Researcher: The target is a DUF5615 family PIN-like protein from a Dehalococcoidia bacterium.

Target sequence: MRRGLAGALQAVDLDCVTAVEAENLGRSDAEQLTYASATGCVMYTQNVRDFRILHQDWAASGRQHAGIVALGDQRASIGVQVRALQRLVEMEEEIGFANRFFYLQNYRD

Starting binder: SIYLRRKGRGSLASAGSSGDENAAALLKALKRFLSFLKKNPEQREIHARIAAIYKEVRKKGFSREDLRAIARRIDDAINEYWEKRQ

Modelled complex:
Amino acid sequence: MRRGLAGALQAVDLDCVTAVEAENLGRSDAEQLTYASATGCVMYTQNVRDFRILHQDWAASGRQHAGIVALGDQRASIGVQVRALQRLVEMEEEIGFANRFFYLQNYRD
Amino acid sequence: SIYLRRKGRGSLASAGSSGDENAAALLKALKRFLSFLKKNPEQREIHARIAAIYKEVRKKGFSREDLRAIARRIDDAINEYWEKRQ
Repeated sequence: MRRGLAGALQAVDLDCVTAVEAENLGRSDAEQLTYASATGCVMYTQNVRDFRILHQDWAASGRQHAGIVALGDQRASIGVQVRALQRLVEMEEEIGFANRFFYLQNYRD
Repeated sequence: SIYLRRKGRGSLASAGSSGDENAAALLKALKRFLSFLKKNPEQREIHARIAAIYKEVRKKGFSREDLRAIARRIDDAINEYWEKRQ
């Protein structure tokens, strides 16, 4: 995770917890997604392929999660990421994020 | 990995409002999303698929379950687009 992203998210009314801060290092992708779901958090990940597969597997087995946002363009600046995340939340929060997989690129300017 | 939530202890919670209010919110969000995508020619295929779904939603009253199913159809269209670009 890039430093400074957490701080920039705080400035725009989004809170975040890293896997390090949650003491979730070394956990599988499924365990991390389980933790996010249990704490009411949306997963934000750079591991696009792994979480896409995990999402598909959980959808096929009826297992629930609180939502996944994938950063496909890892060269995107912190400012671009924050603006895209704000737009994603604004557009989608009324329906909710549960059991959905989002590509952040679709919420960029 | 990062776990996102809103400040103030709430999850990034959906509204707990009635189905009618949720349907109106979905239509508003879809219209804004379609306008955003229309400006990007590389995303024309996704735009066409989402516009079709939007028209379907406009014609019908929808339960919350229906809205989630529609959101999944939109998610699937977007995900398919990204897979084709790999």

Modeller: All structures and binding effects here are computed predictions, presumably reasonable, but not measurements.

Researcher: Binder loop residue K7 touches target D13 and hydrogen-bonds to Q10's backbone. R32 in helix 1 grazes target E90 and M91, and E83 in helix 3 salt-bridges target R52. Would a K7->R, R32->H, E83->D mutant be preferred?

Modeller: Yes, it is predicted to bind better and becomes the working design. R7 salt-bridges target D13 and D15, H32 rests against target M91, and D83 keeps the bridge while hydrogen-bonding to target Y103. Better charge pairing may contribute, but no mutation earns individual credit.

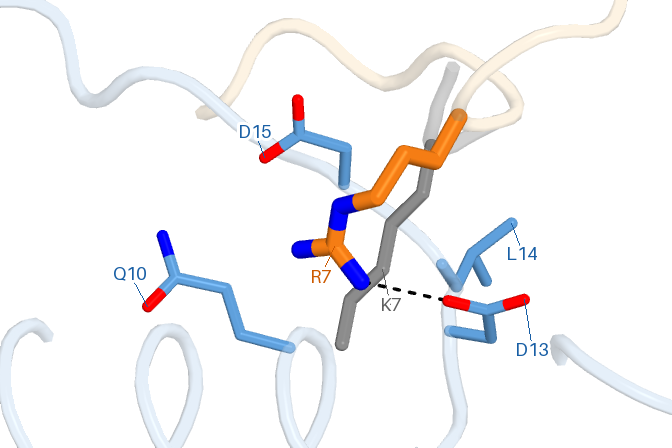
K7->R, with the old side chain gray, the new one orange, and target Q10, D13, L14 and D15 blue. Throughout, dashed lines are the polar contacts of just the one model drawn; the text follows the consensus of the predictions, so the two can differ.

Researcher: Binder loop residue G16 has no stable target contact. Should I expect G16->F to boost binding?

Modeller: No, expect a steep decline. No reliable bound arrangement emerges. Perhaps the loop needs glycine's flexibility or lacks room for a ring.

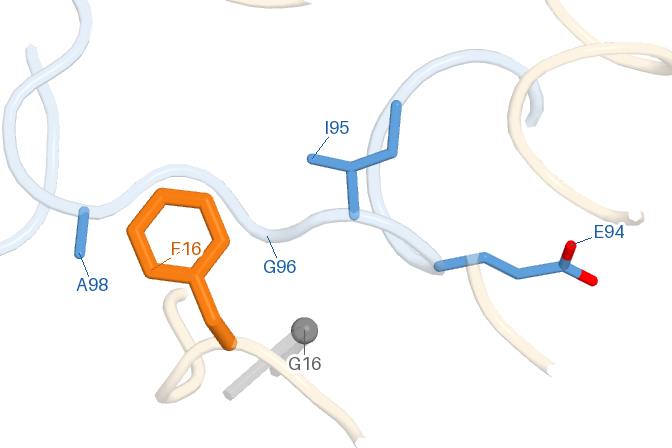
G16->F, with target E94, I95, G96 and A98.

Researcher: Binder loop residues S17 and N40 also lack lasting contacts. Tell me plainly whether S17->G with N40->H helps or harms.

Modeller: It helps, by prediction, and both are kept. Neither new residue settles against the target, so contacts don't explain the gain.

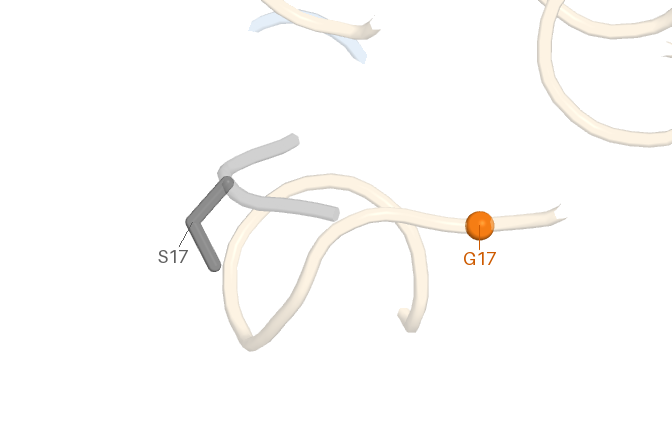
S17->G, with the old binder overlaid on the new pose and no target residue close enough to draw.

Researcher: In the binder's strand, I2 touches target L5, C16 and Y44, while R5 touches target C41 and salt-bridges D15. Both also make backbone hydrogen bonds. A71 in helix 3 meets target I95. Briefly: I2->V, R5->K, A71->D and binding?

Modeller: They severely impair predicted binding, leaving no dependable complex. Shorter strand side chains might loosen the fit, or aspartate might sit poorly beside hydrophobic target I95.

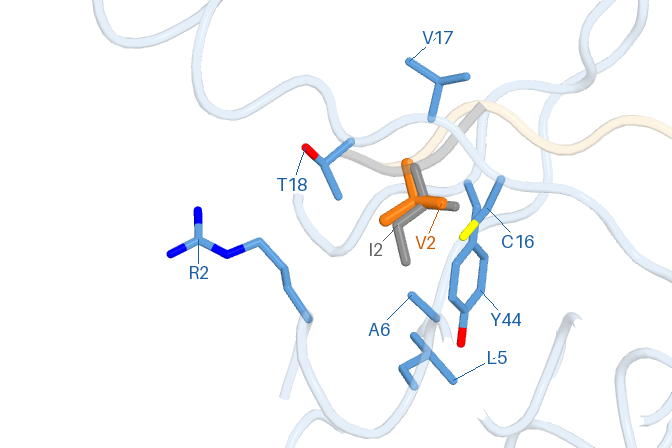
I2->V, with target residues including L5, C16 and Y44.

Researcher: W82 in binder helix 3 lies against target Y103, Q105 and N106. Is W82->R harmful or helpful?

Modeller: Very harmful, the prediction suggests, and the binder's placement becomes uncertain. A flexible, charged side chain probably cannot replace that broad aromatic surface.

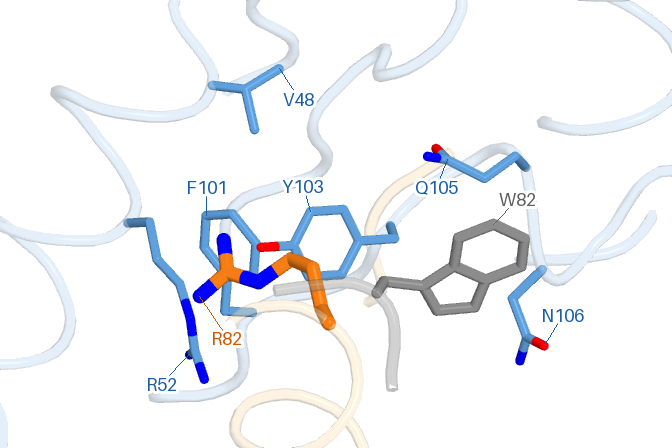
W82->R overlaid on the earlier pose, with target residues including Y103, Q105 and N106.

Researcher: Binder R5 pairs with target D15. In helix 3, R64 and N79 hydrogen-bond to the backbones of target E94 and F101 respectively, and N79 also touches target R52 and Y103. Assume R5->H, R64->Q and N79->R are introduced. Is binding predicted to drop?

Modeller: Yes, sharply, with no convincing docking. Mostly neutral histidine could forfeit the salt bridge, and R79 could repel target R52, though the effects can't be separated.

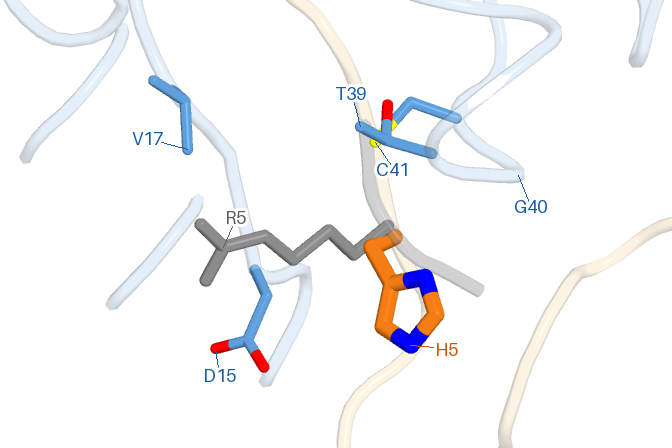
R5->H, with target residues including D15, V17 and C41.

Researcher: Flanking binder N79, D75 salt-bridges target R100, and D83 engages target R52 and Y103. Would a D75->N, N79->D, D83->T mutant be preferred?

Modeller: No, the working design is predicted to bind far better. The mutant finds no trustworthy position, plausibly because both arginines lose their acidic partners and D79 cannot compensate.

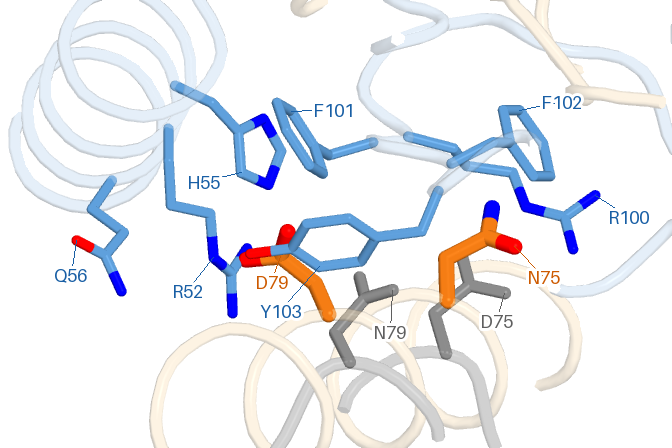
N79->D and D75->N overlaid on the earlier pose, with target residues including R52, R100, F101 and Y103.

Researcher: Binder loop residue L12 currently has no persistent contact. Should I expect L12->M to boost binding?

Modeller: No, expect about the same, so leucine stays. M12 makes a backbone hydrogen bond with target G40 and touches V42 and F97, but those contacts seem to add little.

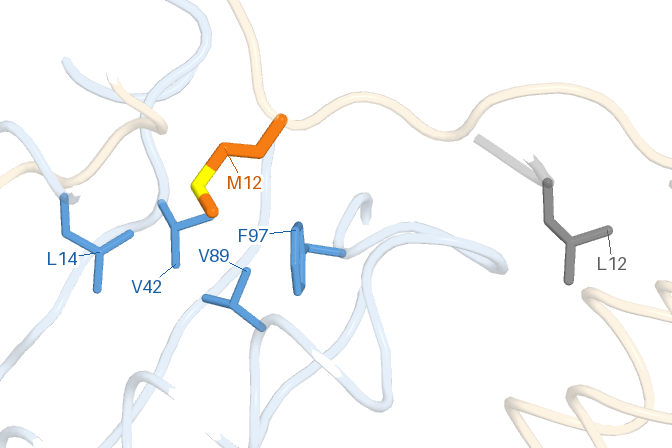
L12->M, with the old binder overlaid on the new pose beside target L14, V42, V89 and F97.

Researcher: In binder helix 1, H32 touches target M91 and Y107 and hydrogen-bonds to N106, while K39 bonds to target R108's backbone. Binder D83 still holds target R52 and Y103. Tell me plainly whether H32->R, K39->N and D83->E help or harm.

Modeller: They harm predicted binding greatly, and no clear complex forms. Two restore starting residues, so the shorter histidine and aspartate may fit better, but losing K39 could matter too.

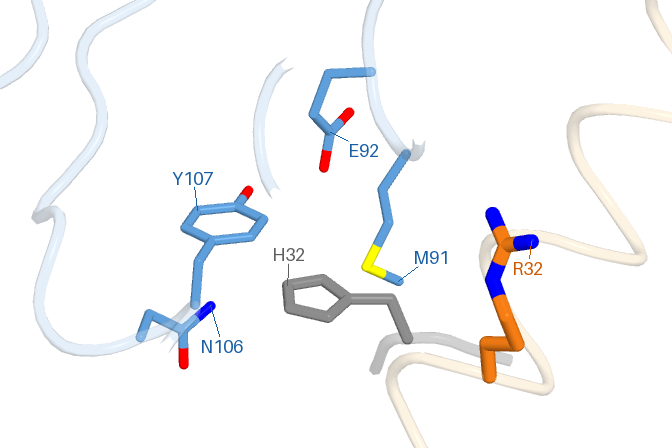
H32->R overlaid on the earlier pose, with target M91, E92, N106 and Y107.

Researcher: Binder D75 pairs with target R100. Briefly: D75->W alone and binding?

Modeller: It badly impairs modelled binding, with no credible placement. Tryptophan removes the negative charge and adds bulk, and either could be responsible.

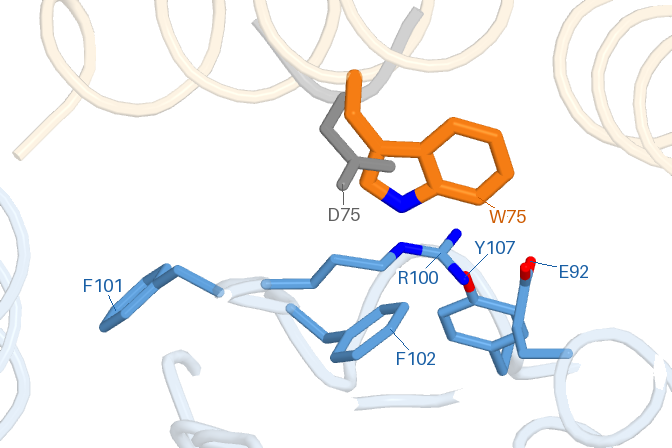
D75->W, with target residues including R100, F101 and F102.

Researcher: F36 in binder helix 1 only brushes target N106. Is F36->G harmful or helpful?

Modeller: Harmful, apparently, in the prediction. G36 has no stable contact, although binder F33 gains target M91 and N106, and binder H40 hydrogen-bonds to target R108. Glycine may destabilize the helix enough to outweigh those additions.

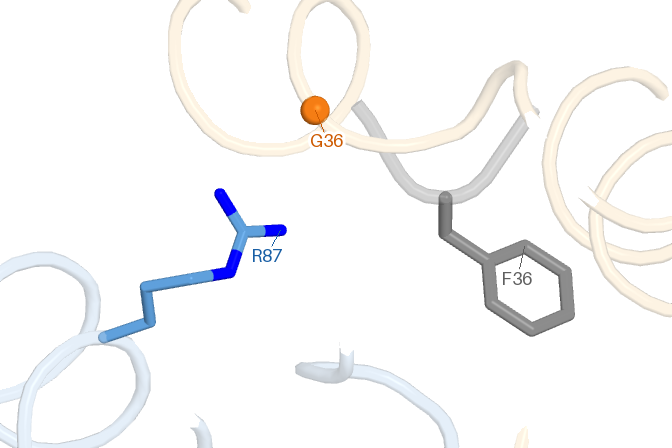
F36->G, with the old binder overlaid on the new pose beside target R87.

Researcher: N22, also in binder helix 1, has no regular target partner. Assume N22->I is introduced. Is binding predicted to drop?

Modeller: No, it's predicted to rise substantially, and this becomes the working design. I22 nestles against target I95, as binder A25 now does. Replacing a polar amide with a hydrocarbon probably extends a hydrophobic patch.

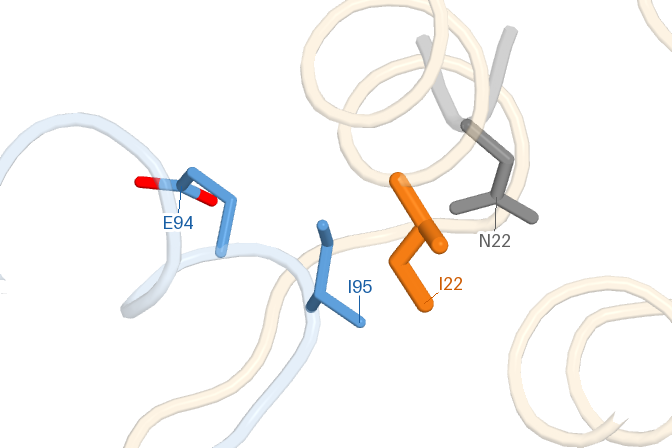
N22->I, with the old binder overlaid on the new pose beside target E94 and I95.

Researcher: Binder loop residue G8 makes no consistent contact. Would the G8->S mutant be preferred?

Modeller: Yes, it's predicted to bind better and is carried forward. S8 hydrogen-bonds to target D13 through both backbone and side chain, and binder R7 adds a backbone bond there. The small hydroxyl likely helps anchor the loop.

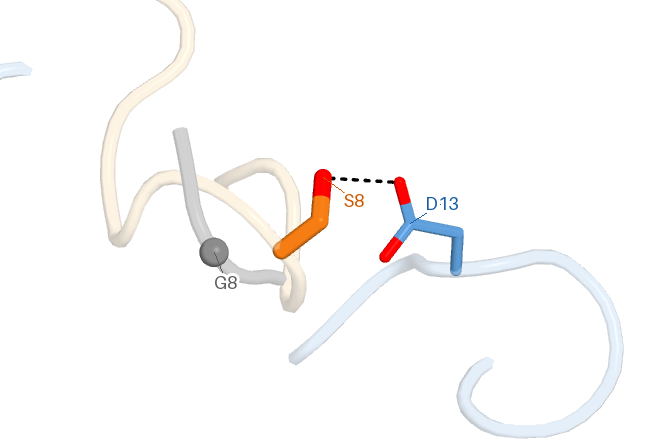
G8->S, with target D13.

Researcher: Binder D75 still bridges to target R100. Should I expect D75->R to boost binding?

Modeller: No, expect a large decline, with no reliable docking. Attraction presumably turns into repulsion. The asparagine and tryptophan mutants also remove this acid, suggesting its charge matters.

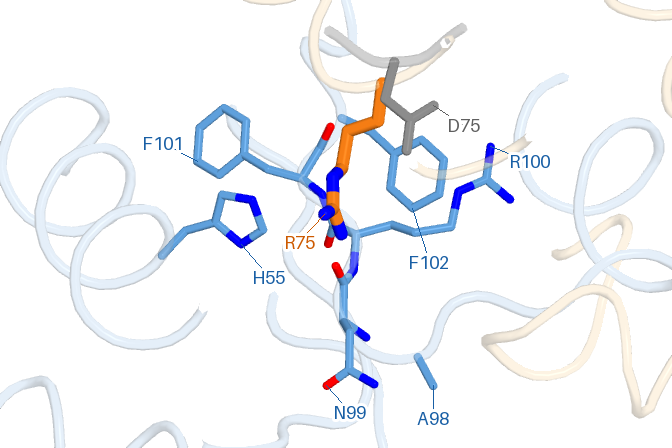
D75->R overlaid on the earlier pose, with target residues including N99, R100 and F101.

Researcher: Binder strand residue Y3 pairs backbones with target V17 and lies among target residues including Y35, A36 and M43. A25 in helix 1 touches target I95, and R72 in helix 3 touches target N99. Tell me plainly whether Y3->F, A25->V and R72->Y help or harm.

Modeller: They harm predicted binding considerably. F3 keeps a similar seat, V25 shifts to target M91 and E94, and Y72 meets target R100. Binder R7, A13 and G17 lose backbone hydrogen bonds to target D13, G40 and E94 respectively. The loop may be displaced, but no single mutation can be blamed.

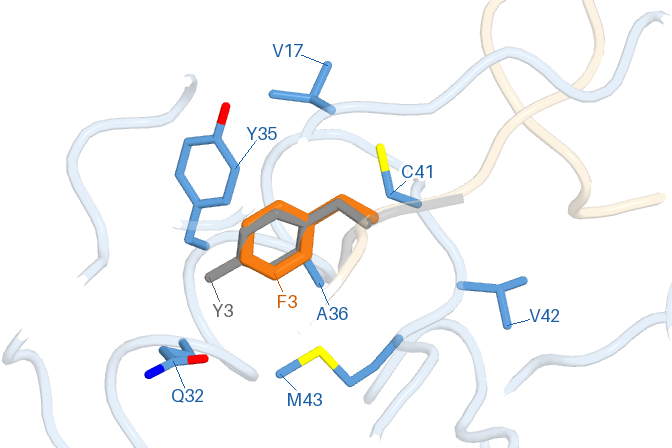
Y3->F, with target residues including V17, Y35, A36 and M43.

Researcher: Binder loop residues L12 and A13 now both bond to target G40's backbone, and L12 touches target V42 and F97. Briefly: L12->T, A13->R and binding?

Modeller: Essentially no predicted effect, so neither is kept. Both positions lose their contacts, while others shift, with binder I2 gaining target L5, for example. As with methionine, packing at position 12 seems to count for little.

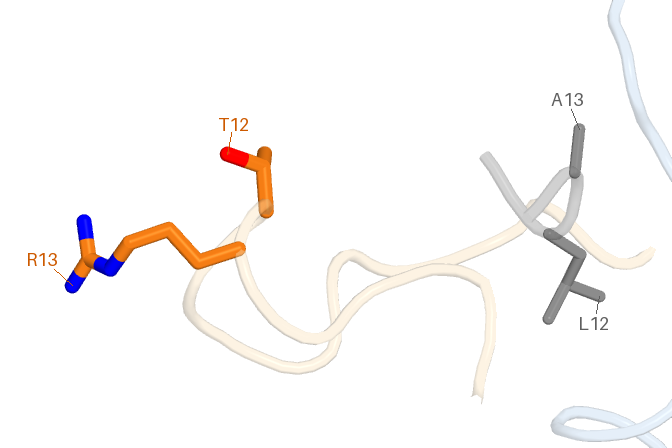
L12->T and A13->R, with the old binder overlaid on the new pose and no target residue close enough to draw.

Researcher: Which design is best overall?

Modeller: The one carrying K7->R, G8->S, S17->G, N22->I, R32->H, N40->H and E83->D, predicted to bind far better than the start.

Its sequence: SIYLRRRSRGSLASAGGSGDEIAAALLKALKHFLSFLKKHPEQREIHARIAAIYKEVRKKGFSREDLRAIARRIDDAINEYWDKRQ

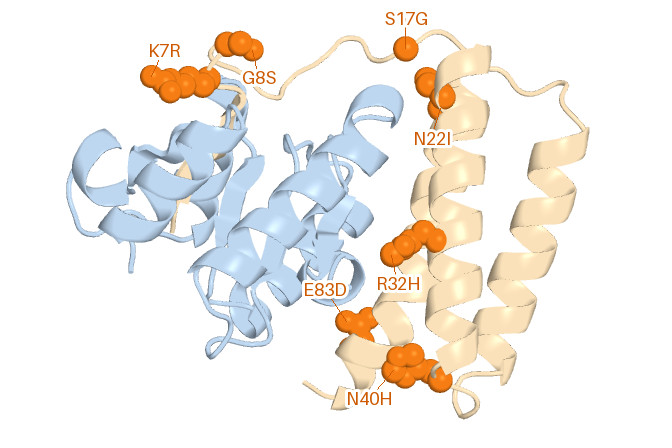
The final complex, with the target pale blue, the binder pale orange, and side chains differing from the start as orange spheres.

Researcher: What does this target want from a binder?

Modeller: The predictions favor a strand at binder positions 2 to 5 that pairs with the target's backbone, with hydrophobic I2, aromatic Y3 and positive R5 facing target D15, though these side chains are only changed in groups. In the following loop, they favor a small hydrogen-bond donor at 8 for target D13.

On the binder's helices, they favor a hydrophobic residue at 22 against target I95, an acid at 75 for target R100, and a broad aromatic at 82 against target Y103 and Q105. Binder R7, H32 and D83 are supported only as a set, as are G17 and H40.

They argue against removing the acid at 75, replacing W82 with arginine, putting a bulky ring at loop position 16, or introducing glycine into the helix at 36. Extra contacts alone don't guarantee better predicted binding.